# Binder recognition of 2-oxo-4-hydroxy-4-carboxy-5-ureidoimidazoline decarboxylase

Target sequence: MDITTCNQMDEEAFVRMLGGIFEKSPWVARAVSGKRPFRSADDLFSALAAAVRGASPAGRRALINHHPRLGGSGKMTAQSVNEQKRAGLSQLEKKEAADMAALNAAYEQRFGFPFILALRGKKKQEILIDMRQRLTHTRAVEFTTAIEEIIKIARFRFDDLFDPERDHSGNRNGA

Starting minibinder: MKKITAEEVLKKYSEILRNATDEELYEFLKQKGGDASKEELDYMFEFIAFILKIFRADDEEEKNQ

Predicted complex (target, then binder):
Amino acid sequence: MDITTCNQMDEEAFVRMLGGIFEKSPWVARAVSGKRPFRSADDLFSALAAAVRGASPAGRRALINHHPRLGGSGKMTAQSVNEQKRAGLSQLEKKEAADMAALNAAYEQRFGFPFILALRGKKKQEILIDMRQRLTHTRAVEFTTAIEEIIKIARFRFDDLFDPERDHSGNRNGA
Amino acid sequence: MKKITAEEVLKKYSEILRNATDEELYEFLKQKGGDASKEELDYMFEFIAFILKIFRADDEEEKNQ
């Protein structure tokens, strides 16, 4: 995908093309479709991030709530499954799985939304440490942190869409 | 080995335990832990005590609003 193609496609195609970078949140792409043409892929992503950061608290909470729980067996996209597998979350020892389940429970009880972490480049022990540390944040700080992690996840997925060396099988091979 | 997990304690008993002393928490976990080893109980105690401390700090902050 390149920026010229993004600037020329109709709104429905534009929203559908970007639909995977923000979980179940087509409103983000729709919010920026009318701001085309963009000068670069970077300018497009900056607009998407600004739309997320500028959304109402309810809109941002809904975006957070669309994300799957770490280490869970719940419904996940292929992208989320691969991201968790690369971080070692499919091969947790019994104690690690128990710790993660308890941390997820504590986090959701305290903050009212799931724990969000961009997993690319992270391993299971780093993830467990991050979960413990973020549990100590204030609610306001953690709400902002969760949104910033979603934007990091979206950046990784967006860059994969615009990678000129991406193979023709698309997301099926591009974990 | 068929003892309560930390996840279950937090989901079922965090409200009841909010005001428990460390001694009361440890005795609660010992009673629910069946034949858990001392090491297993000590680990679960430290983990739950850490989380309850955070929850109590939140409770105090809300009272001051």
């Amino acid at each position: 995908m390149d920026i010229t193609t993004c600037n020329q496609m109709d709104e429905e195609a534009f929203v559908r093309m970007l639909g995977g970078i923000f979980e179940k949140s087509p409103w983000v792409a729709r919010a920026v479709s009318g701001k085309r043409p963009f000068r670069s892929a970077d300018d497009l992503f900056s607009a998407l991030a600004a739309a997320v950061r500028g959304a109402s608290p309810a809109g941002r909470r809904a975006l957070i709530n669309h994300h799957p729980r770490l280490g869970g067996s719940g419904k996940m996209t292929a992208q989320s499954v691969n991201e968790q597998k690369r971080a070692g979350l499919s091969q947790l020892e019994k104690k690690e799985a128990a710790d993660m389940a308890a941390l997820n429970a504590a986090y959701e009880q305290r903050f009212g939304f799931p724990f969000i972490l961009a997993l690319r480049g992270k391993k299971k022990q780093e993830i467990l440490i991050d979960m413990r540390q973020r549990l100590t944040h204030t609610r306001a700080v953690e709400f902002t942190t969760a949104i910033e992690e979603i934007i990091k996840i979206a950046r990784f997925r967006f860059d994969d869409l615009f990678d000129p060396e991406r193979d023709h099988s698309g997301n099926r091979n591009g974990a | 080995m068929k003892k309560i997990t930390a996840e279950e304690v937090l989901k079922k008993y965090s409200e009841i335990l909010r005001n428990a002393t460390d001694e009361e928490l440890y005795e609660f976990l010992k009673q629910k832990g069946g034949d858990a080893s001392k090491e297993e109980l000590d680990y679960m105690f430290e983990f739950i005590a850490f989380i309850l401390k955070i929850f109590r700090a939140d409770d105090e902050e809300e009272k001051n609003q």

All structures and outcomes here are computed predictions, unsupported by any measurement of affinity.

## 1. Lys11 and Phe55

Serine in place of both Lys11 and Phe55 of the binder is predicted to be severely damaging. The lysine, on helix 1, lies against target Ala105, near the like charge of Arg69. The phenylalanine, on helix 3, covers target Ala106, Gln109 and Arg110. The variant has no reliable pose, plausibly because serine is too small to supply that packing.

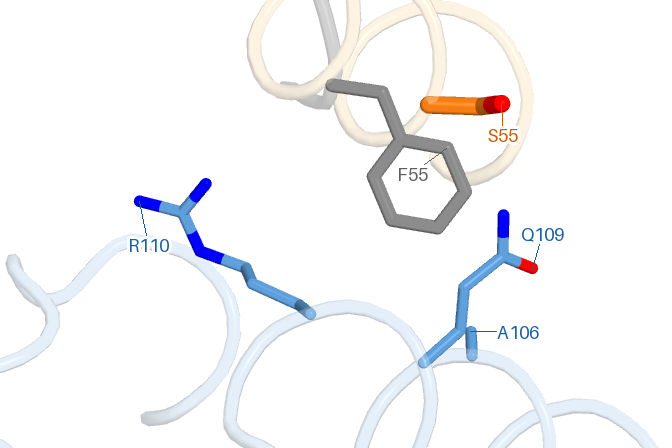
Serine in place of binder Phe55 beside target Ala106, Gln109 and Arg110, with the old side chain gray, the new orange and target residues blue. The close-ups each come from a single predicted structure, whose polar contacts are dashed; the description keeps to bonds found in a majority of the models.

## 2. Glu7

With aspartate in place of binder Glu7, the modelled interface deteriorates. Glutamate rests on target Ala101, whereas the variant cannot be placed with confidence. The replacement keeps the charge and removes one methylene, which suggests that reach matters here.

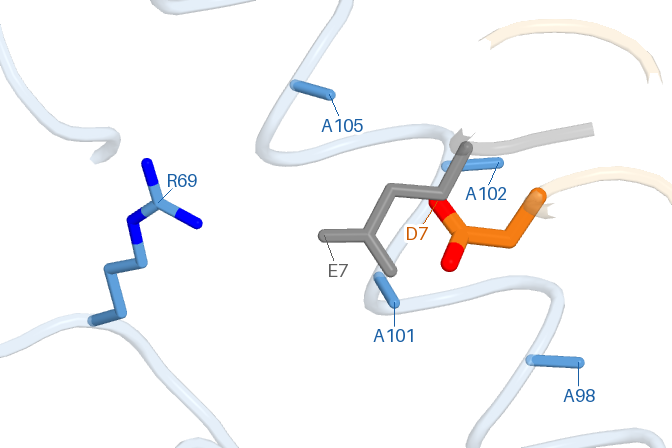
Aspartate in place of binder Glu7, near target Arg69 and Ala101.

## 3. Ala36 and Phe47

Proline in place of binder Ala36, together with methionine in place of Phe47, is predicted to be advantageous. Position 36 lies in a loop and makes no lasting target contact with either residue. On helix 3, methionine keeps the ring's contacts with target Leu103 and Arg132 and exchanges Ala102 for Asp99. Binder Glu7 and Glu39 gain salt bridges to target Arg69 and Lys95, respectively, while binder Tyr43 loses its hydrogen bond to that lysine.

A flexible methionine may fit more easily, and proline may stiffen the loop, but their contributions cannot be separated. Both enter the working design.

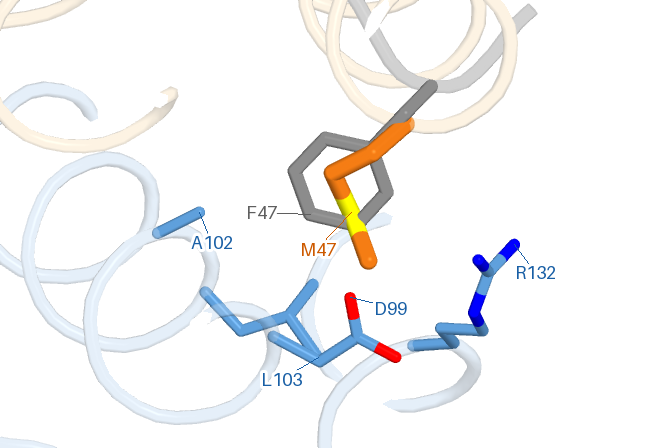
Methionine in place of binder Phe47, among target Asp99, Ala102, Leu103 and Arg132.

## 4. Ser14 and Phe55

Leucine in place of binder Ser14 and histidine in place of Phe55 are predicted to be strongly deleterious together. Both original residues meet target Gln109, serine through a hydrogen bond and phenylalanine through packing that extends to Ala106. Leucine's side chain cannot form that bond, and histidine is smaller and more polar than phenylalanine. Either could explain why no dependable pose emerges.

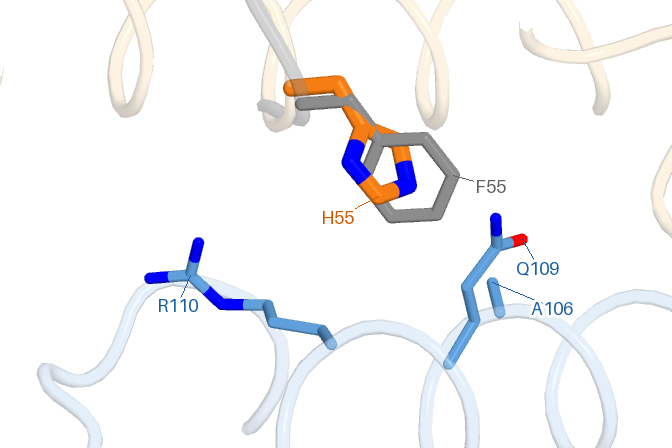
Histidine in place of binder Phe55, beside target Ala106, Gln109 and Arg110.

## 5. Tyr43 and Phe50

The modelled interface deteriorates sharply with glutamate in place of binder Tyr43 and isoleucine in place of Phe50. Tyrosine lies against target Lys95 and Asp99 and hydrogen-bonds to the latter. Glutamate keeps only the lysine contact, perhaps repelled by the aspartate. Isoleucine scarcely reaches target Arg132, on which phenylalanine rests. Binder Met47 also leaves that arginine, and binder Glu39 loses its salt bridge.

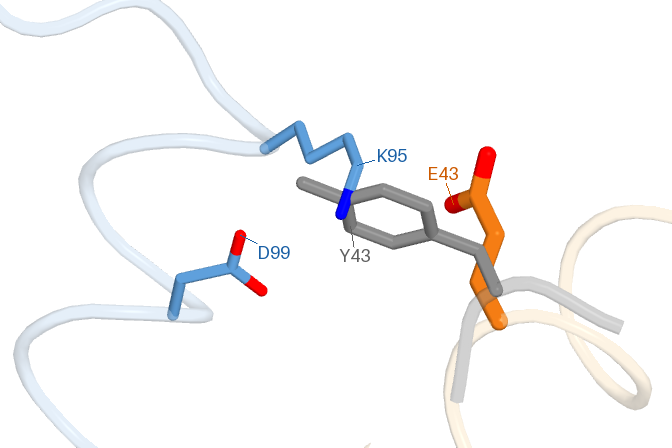
Glutamate in place of binder Tyr43, beside target Lys95 and Asp99.

## 6. Glu7 and Ile54

A binder carrying phenylalanine in place of Glu7 and glutamine in place of Ile54 has a modelled interface that deteriorates greatly. Position 7 gives up target Ala101 and the Arg69 salt bridge for contact with Ala105. Glutamine keeps target Leu135 but trades Arg110 for Thr136. Lost charge pairing and a more polar side chain against the leucine may both contribute.

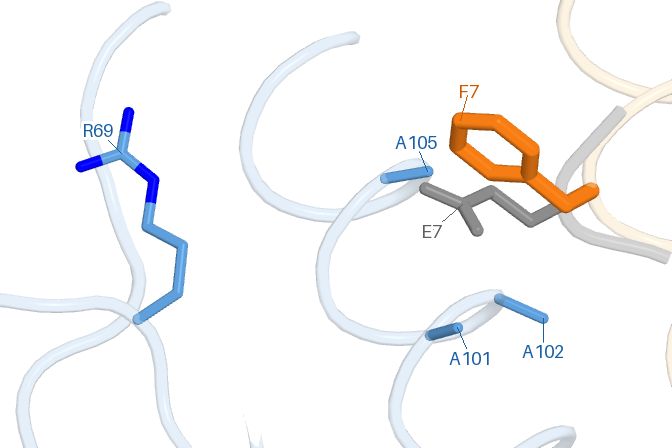
Phenylalanine in place of binder Glu7, near target Arg69, Ala101 and Ala105.

## 7. Phe50

Methionine in place of binder Phe50 is predicted to be damaging. The ring rests on target Arg132, which methionine only grazes, and the salt bridge from binder Glu7 to target Arg69 disappears. Hydrophobicity alone seems insufficient, since a flat aromatic face probably offers the arginine a broader surface.

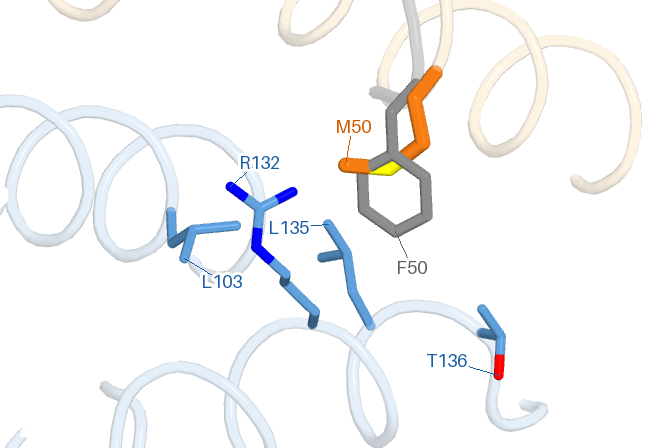
Methionine in place of binder Phe50, near target Arg132, Leu135 and Thr136.

## 8. Met47 and Ile51

Arginine in place of binder Met47, combined with tryptophan in place of Ile51, is predicted to be highly deleterious. In the working design, methionine meets target Asp99, Leu103 and Arg132, and isoleucine sits on Ala106. The variant finds no convincing pose. Positive charge beside target Arg132 and a bulky indole against the target helix are both plausible causes.

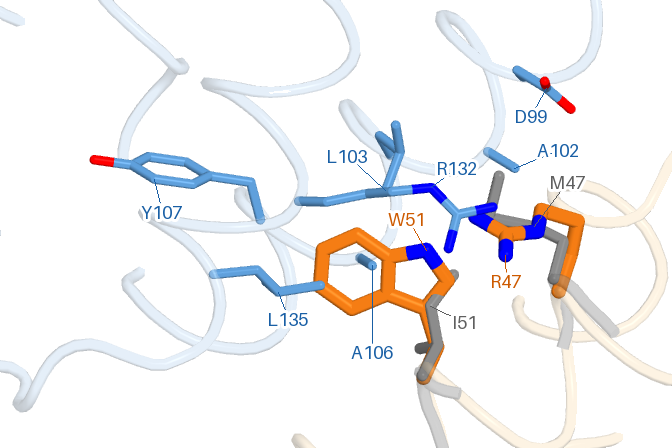
Arginine in place of binder Met47 and tryptophan in place of Ile51, overlaid on the earlier design's pose near target Leu103, Ala106 and Arg132.

## 9. Phe55 and Glu62

With isoleucine in place of binder Phe55 and leucine in place of Glu62, the predicted effect is severely damaging. The glutamate has no persistent target contact in the working design, whereas the ring covers target Ala106 and Gln109. Suspicion therefore falls on losing the ring, although the variant's pose is uncertain and neither replacement is isolated.

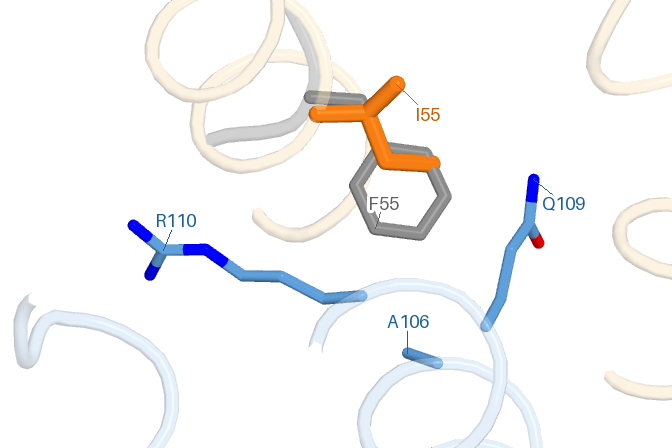
Isoleucine in place of binder Phe55, beside target Ala106, Gln109 and Arg110.

## 10. Met47 and Glu60

Phenylalanine in place of binder Met47, with alanine in place of Glu60, is predicted to be deleterious. The restored ring keeps target Asp99, Leu103 and Arg132 and adds Ala102, but binder Glu39 loses its salt bridge to target Lys95. Neither residue at position 60 consistently touches the target. Methionine may thus fit better despite the ring's wider contact, though an indirect effect of the alanine remains possible.

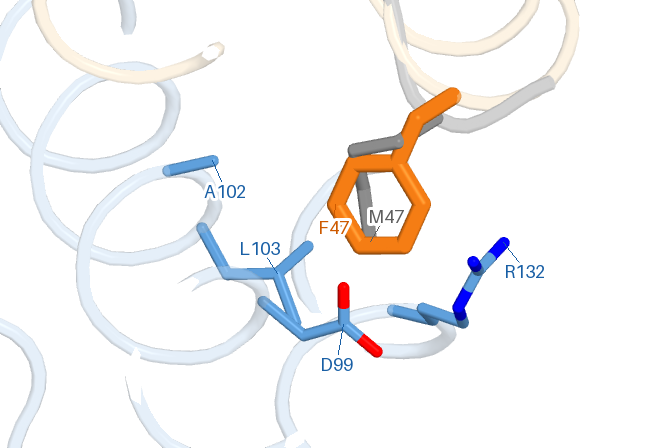
Phenylalanine in place of binder Met47, among target Asp99, Ala102, Leu103 and Arg132.

## 11. Ala6

With methionine in place of binder Ala6, the modelled interface improves. Alanine on helix 1 only brushes target Ala102, while methionine lies across both Ala98 and Ala102. Its length probably lets it cover the shallow nonpolar surface these small residues present. Binder Phe50 also gains contact with target Thr136, although binder Glu39 loses its salt bridge. Met6 joins the working design.

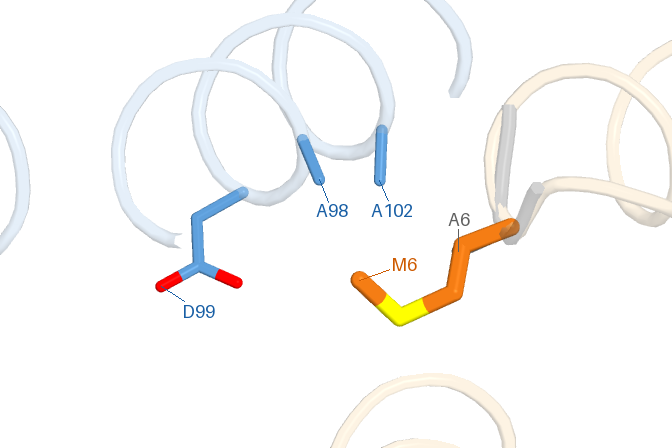
Methionine in place of binder Ala6, beside target Ala98, Asp99 and Ala102.

## 12. Phe55

Alanine in place of binder Phe55 is predicted to be strongly deleterious. The ring spans target Ala106, Gln109 and Arg110, while alanine maintains no target contact, and binder Ile54 parts from target Thr136. This single replacement marks the ring as a likely anchor of the modelled interface.

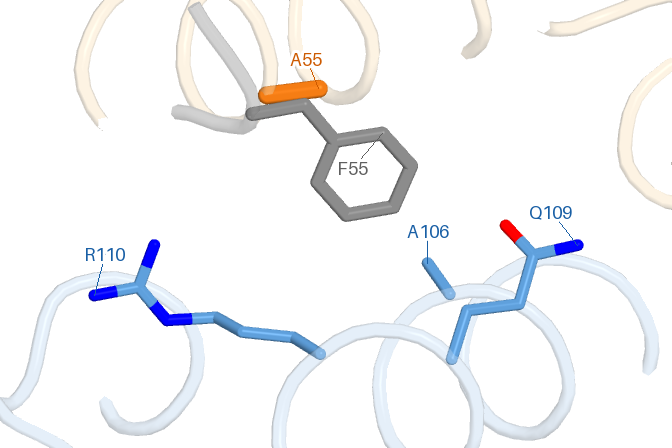
Alanine in place of binder Phe55, beside target Ala106, Gln109 and Arg110.

## 13. Met6 and Asp58

The modelled interface deteriorates markedly with valine in place of binder Met6 and glutamine in place of Asp58. Valine retains target Ala102 but loses Ala98, and neighbouring helix 1 contacts shift. Aspartate forms salt bridges to target Arg110 and Arg139, whereas glutamine hydrogen-bonds to Arg110 and the backbone of Leu135, Thr136 and His137. Even with a new salt bridge from binder Asp59 to target Arg110, these bonds apparently cannot offset the lost charge pairing and packing.

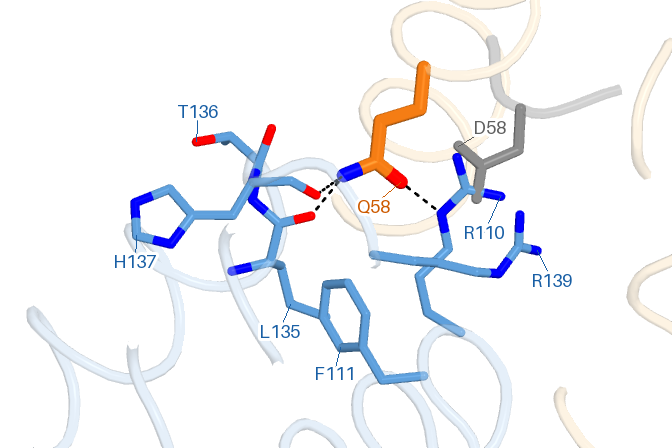
Glutamine in place of binder Asp58, among target Arg110, Leu135, Thr136, His137 and Arg139.

## 14. Ile51 and Ile54

Valine in place of binder Ile51 and lysine in place of Ile54 are jointly predicted to be very damaging. The first isoleucine meets target Ala106, and the second nestles against target Arg110, Leu135 and Thr136. No trustworthy pose results. Valine may leave a gap, while lysine would bring positive charge close to the arginine.

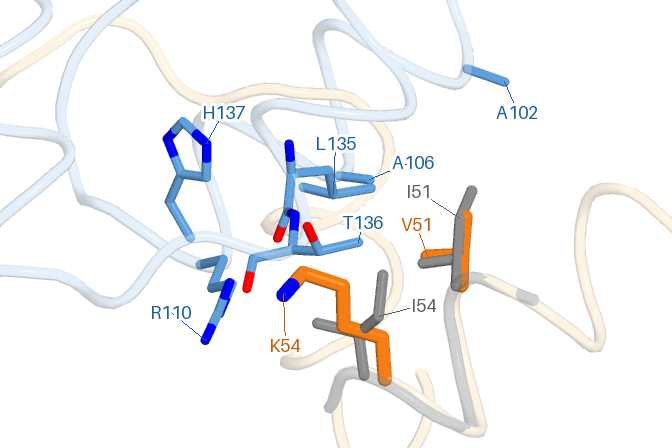
Valine in place of binder Ile51 and lysine in place of Ile54, overlaid on the earlier design's pose near target Ala106, Arg110 and Leu135.

## 15. Phe50

Glutamine in place of binder Phe50 is predicted to be deleterious. Packing against target Arg132 and Thr136 dwindles to a glancing contact with the arginine, which also loses its salt bridge to binder Glu46. As with methionine here, a flexible chain appears a poor substitute for the ring.

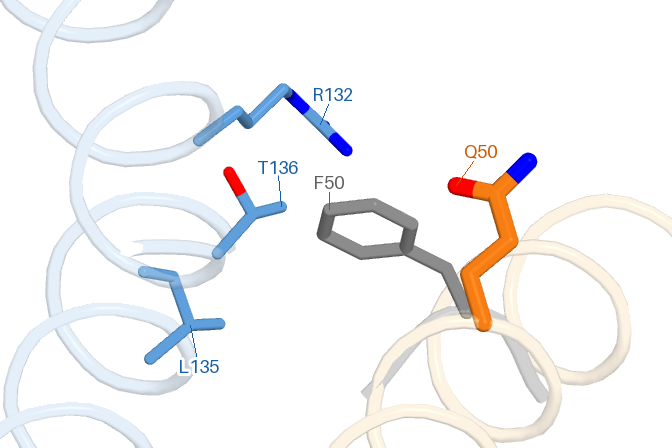
Glutamine in place of binder Phe50, near target Arg132, Leu135 and Thr136.

## 16. Ile54 and Asp58

With phenylalanine in place of binder Ile54 and tyrosine in place of Asp58, the modelled interface deteriorates steeply. Position 54 keeps target Thr136 and gains a backbone hydrogen bond with Arg110, but loses its packing against Arg110 and Leu135. Tyrosine touches and hydrogen-bonds to target Arg139 yet, being neutral, cannot reproduce aspartate's salt bridges. The added bulk may also disturb helix 3, where binder Glu46 loses its salt bridge and Phe50 leaves target Thr136.

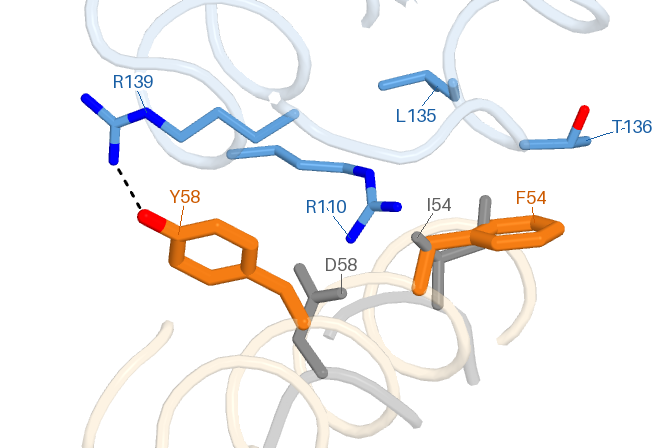
Phenylalanine in place of binder Ile54 and tyrosine in place of Asp58, among target Arg110, Leu135, Thr136 and Arg139.

## 17. Phe55

Tyrosine in place of binder Phe55 is predicted to be damaging. The ring still covers target Ala106 and Gln109 but no longer meets Arg110. Binder Leu10 loses its backbone hydrogen bond to target Gln109, and binder Ile54 its contact with target Thr136. The site seems to fit closely enough that an added hydroxyl unsettles it.

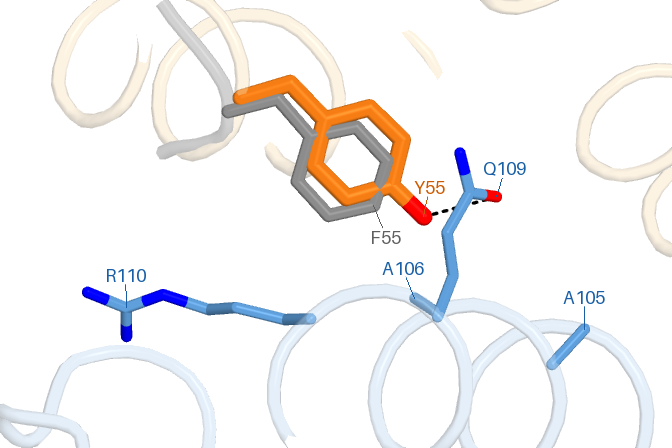
Tyrosine in place of binder Phe55, beside target Ala106, Gln109 and Arg110.

## 18. Leu10 and Tyr43

Valine in place of binder Leu10, together with histidine in place of Tyr43, is predicted to be beneficial. Position 10 moves from target Ala102 to Ala105 and Ala106, giving up its backbone hydrogen bond to Gln109. Histidine preserves tyrosine's packing against target Lys95 and Asp99 and its hydrogen bond to the aspartate. Binder Met6 shifts from target Ala102 to Asp99.

Smaller side chains may let the helices settle more comfortably, but the contacts do not reveal which replacement helps. Both are retained.

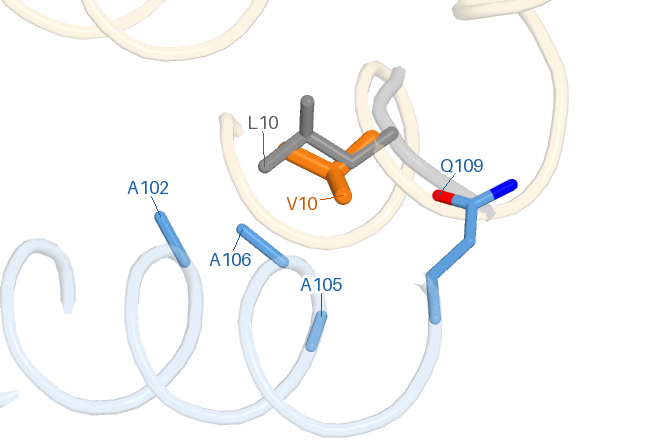
Valine in place of binder Leu10, near target Ala102, Ala105, Ala106 and Gln109.

## What the target asks of a binder

Variant 18 is the best design overall, with a confidently modelled interface predicted to be far better than the starting one. It carries methionine in place of Ala6, valine in place of Leu10, proline in place of Ala36, histidine in place of Tyr43 and methionine in place of Phe47.

Final sequence: MKKITMEEVVKKYSEILRNATDEELYEFLKQKGGDPSKEELDHMFEMIAFILKIFRADDEEEKNQ

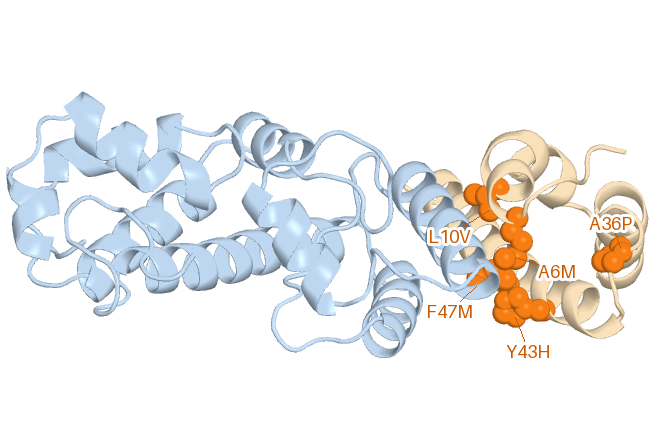
The final complex, with the target pale blue, the binder pale orange and side chains that differ from the start as orange spheres.

The predictions favor nonpolar cover for the target's alanine-rich helix: a long methionine at binder position 6, compact aliphatic residues at 10 and 51, and phenylalanine at 55. Binder Met47, Phe50 and Ile54 extend this packing over target Leu103, Arg132, Leu135 and Thr136.

Around that core, they favor matched polar groups. These include a hydrogen-bonding ring at binder position 43 for target Asp99, binder Ser14 for target Gln109, and acids at binder positions 46 and 58 for target Arg132, Arg110 and Arg139. Binder position 7 prefers glutamate to the shorter aspartate. Single replacements support the choices at 6, 7, 50 and 55, while the rest are inferred from paired replacements or contacts alone.

The predictions disfavor replacing either phenylalanine, even with tyrosine at 55. Less certainly, they warn against removing the charge at 58, adding bulky rings at 51 or 54, and bringing like charges to target Asp99 or the target's arginines.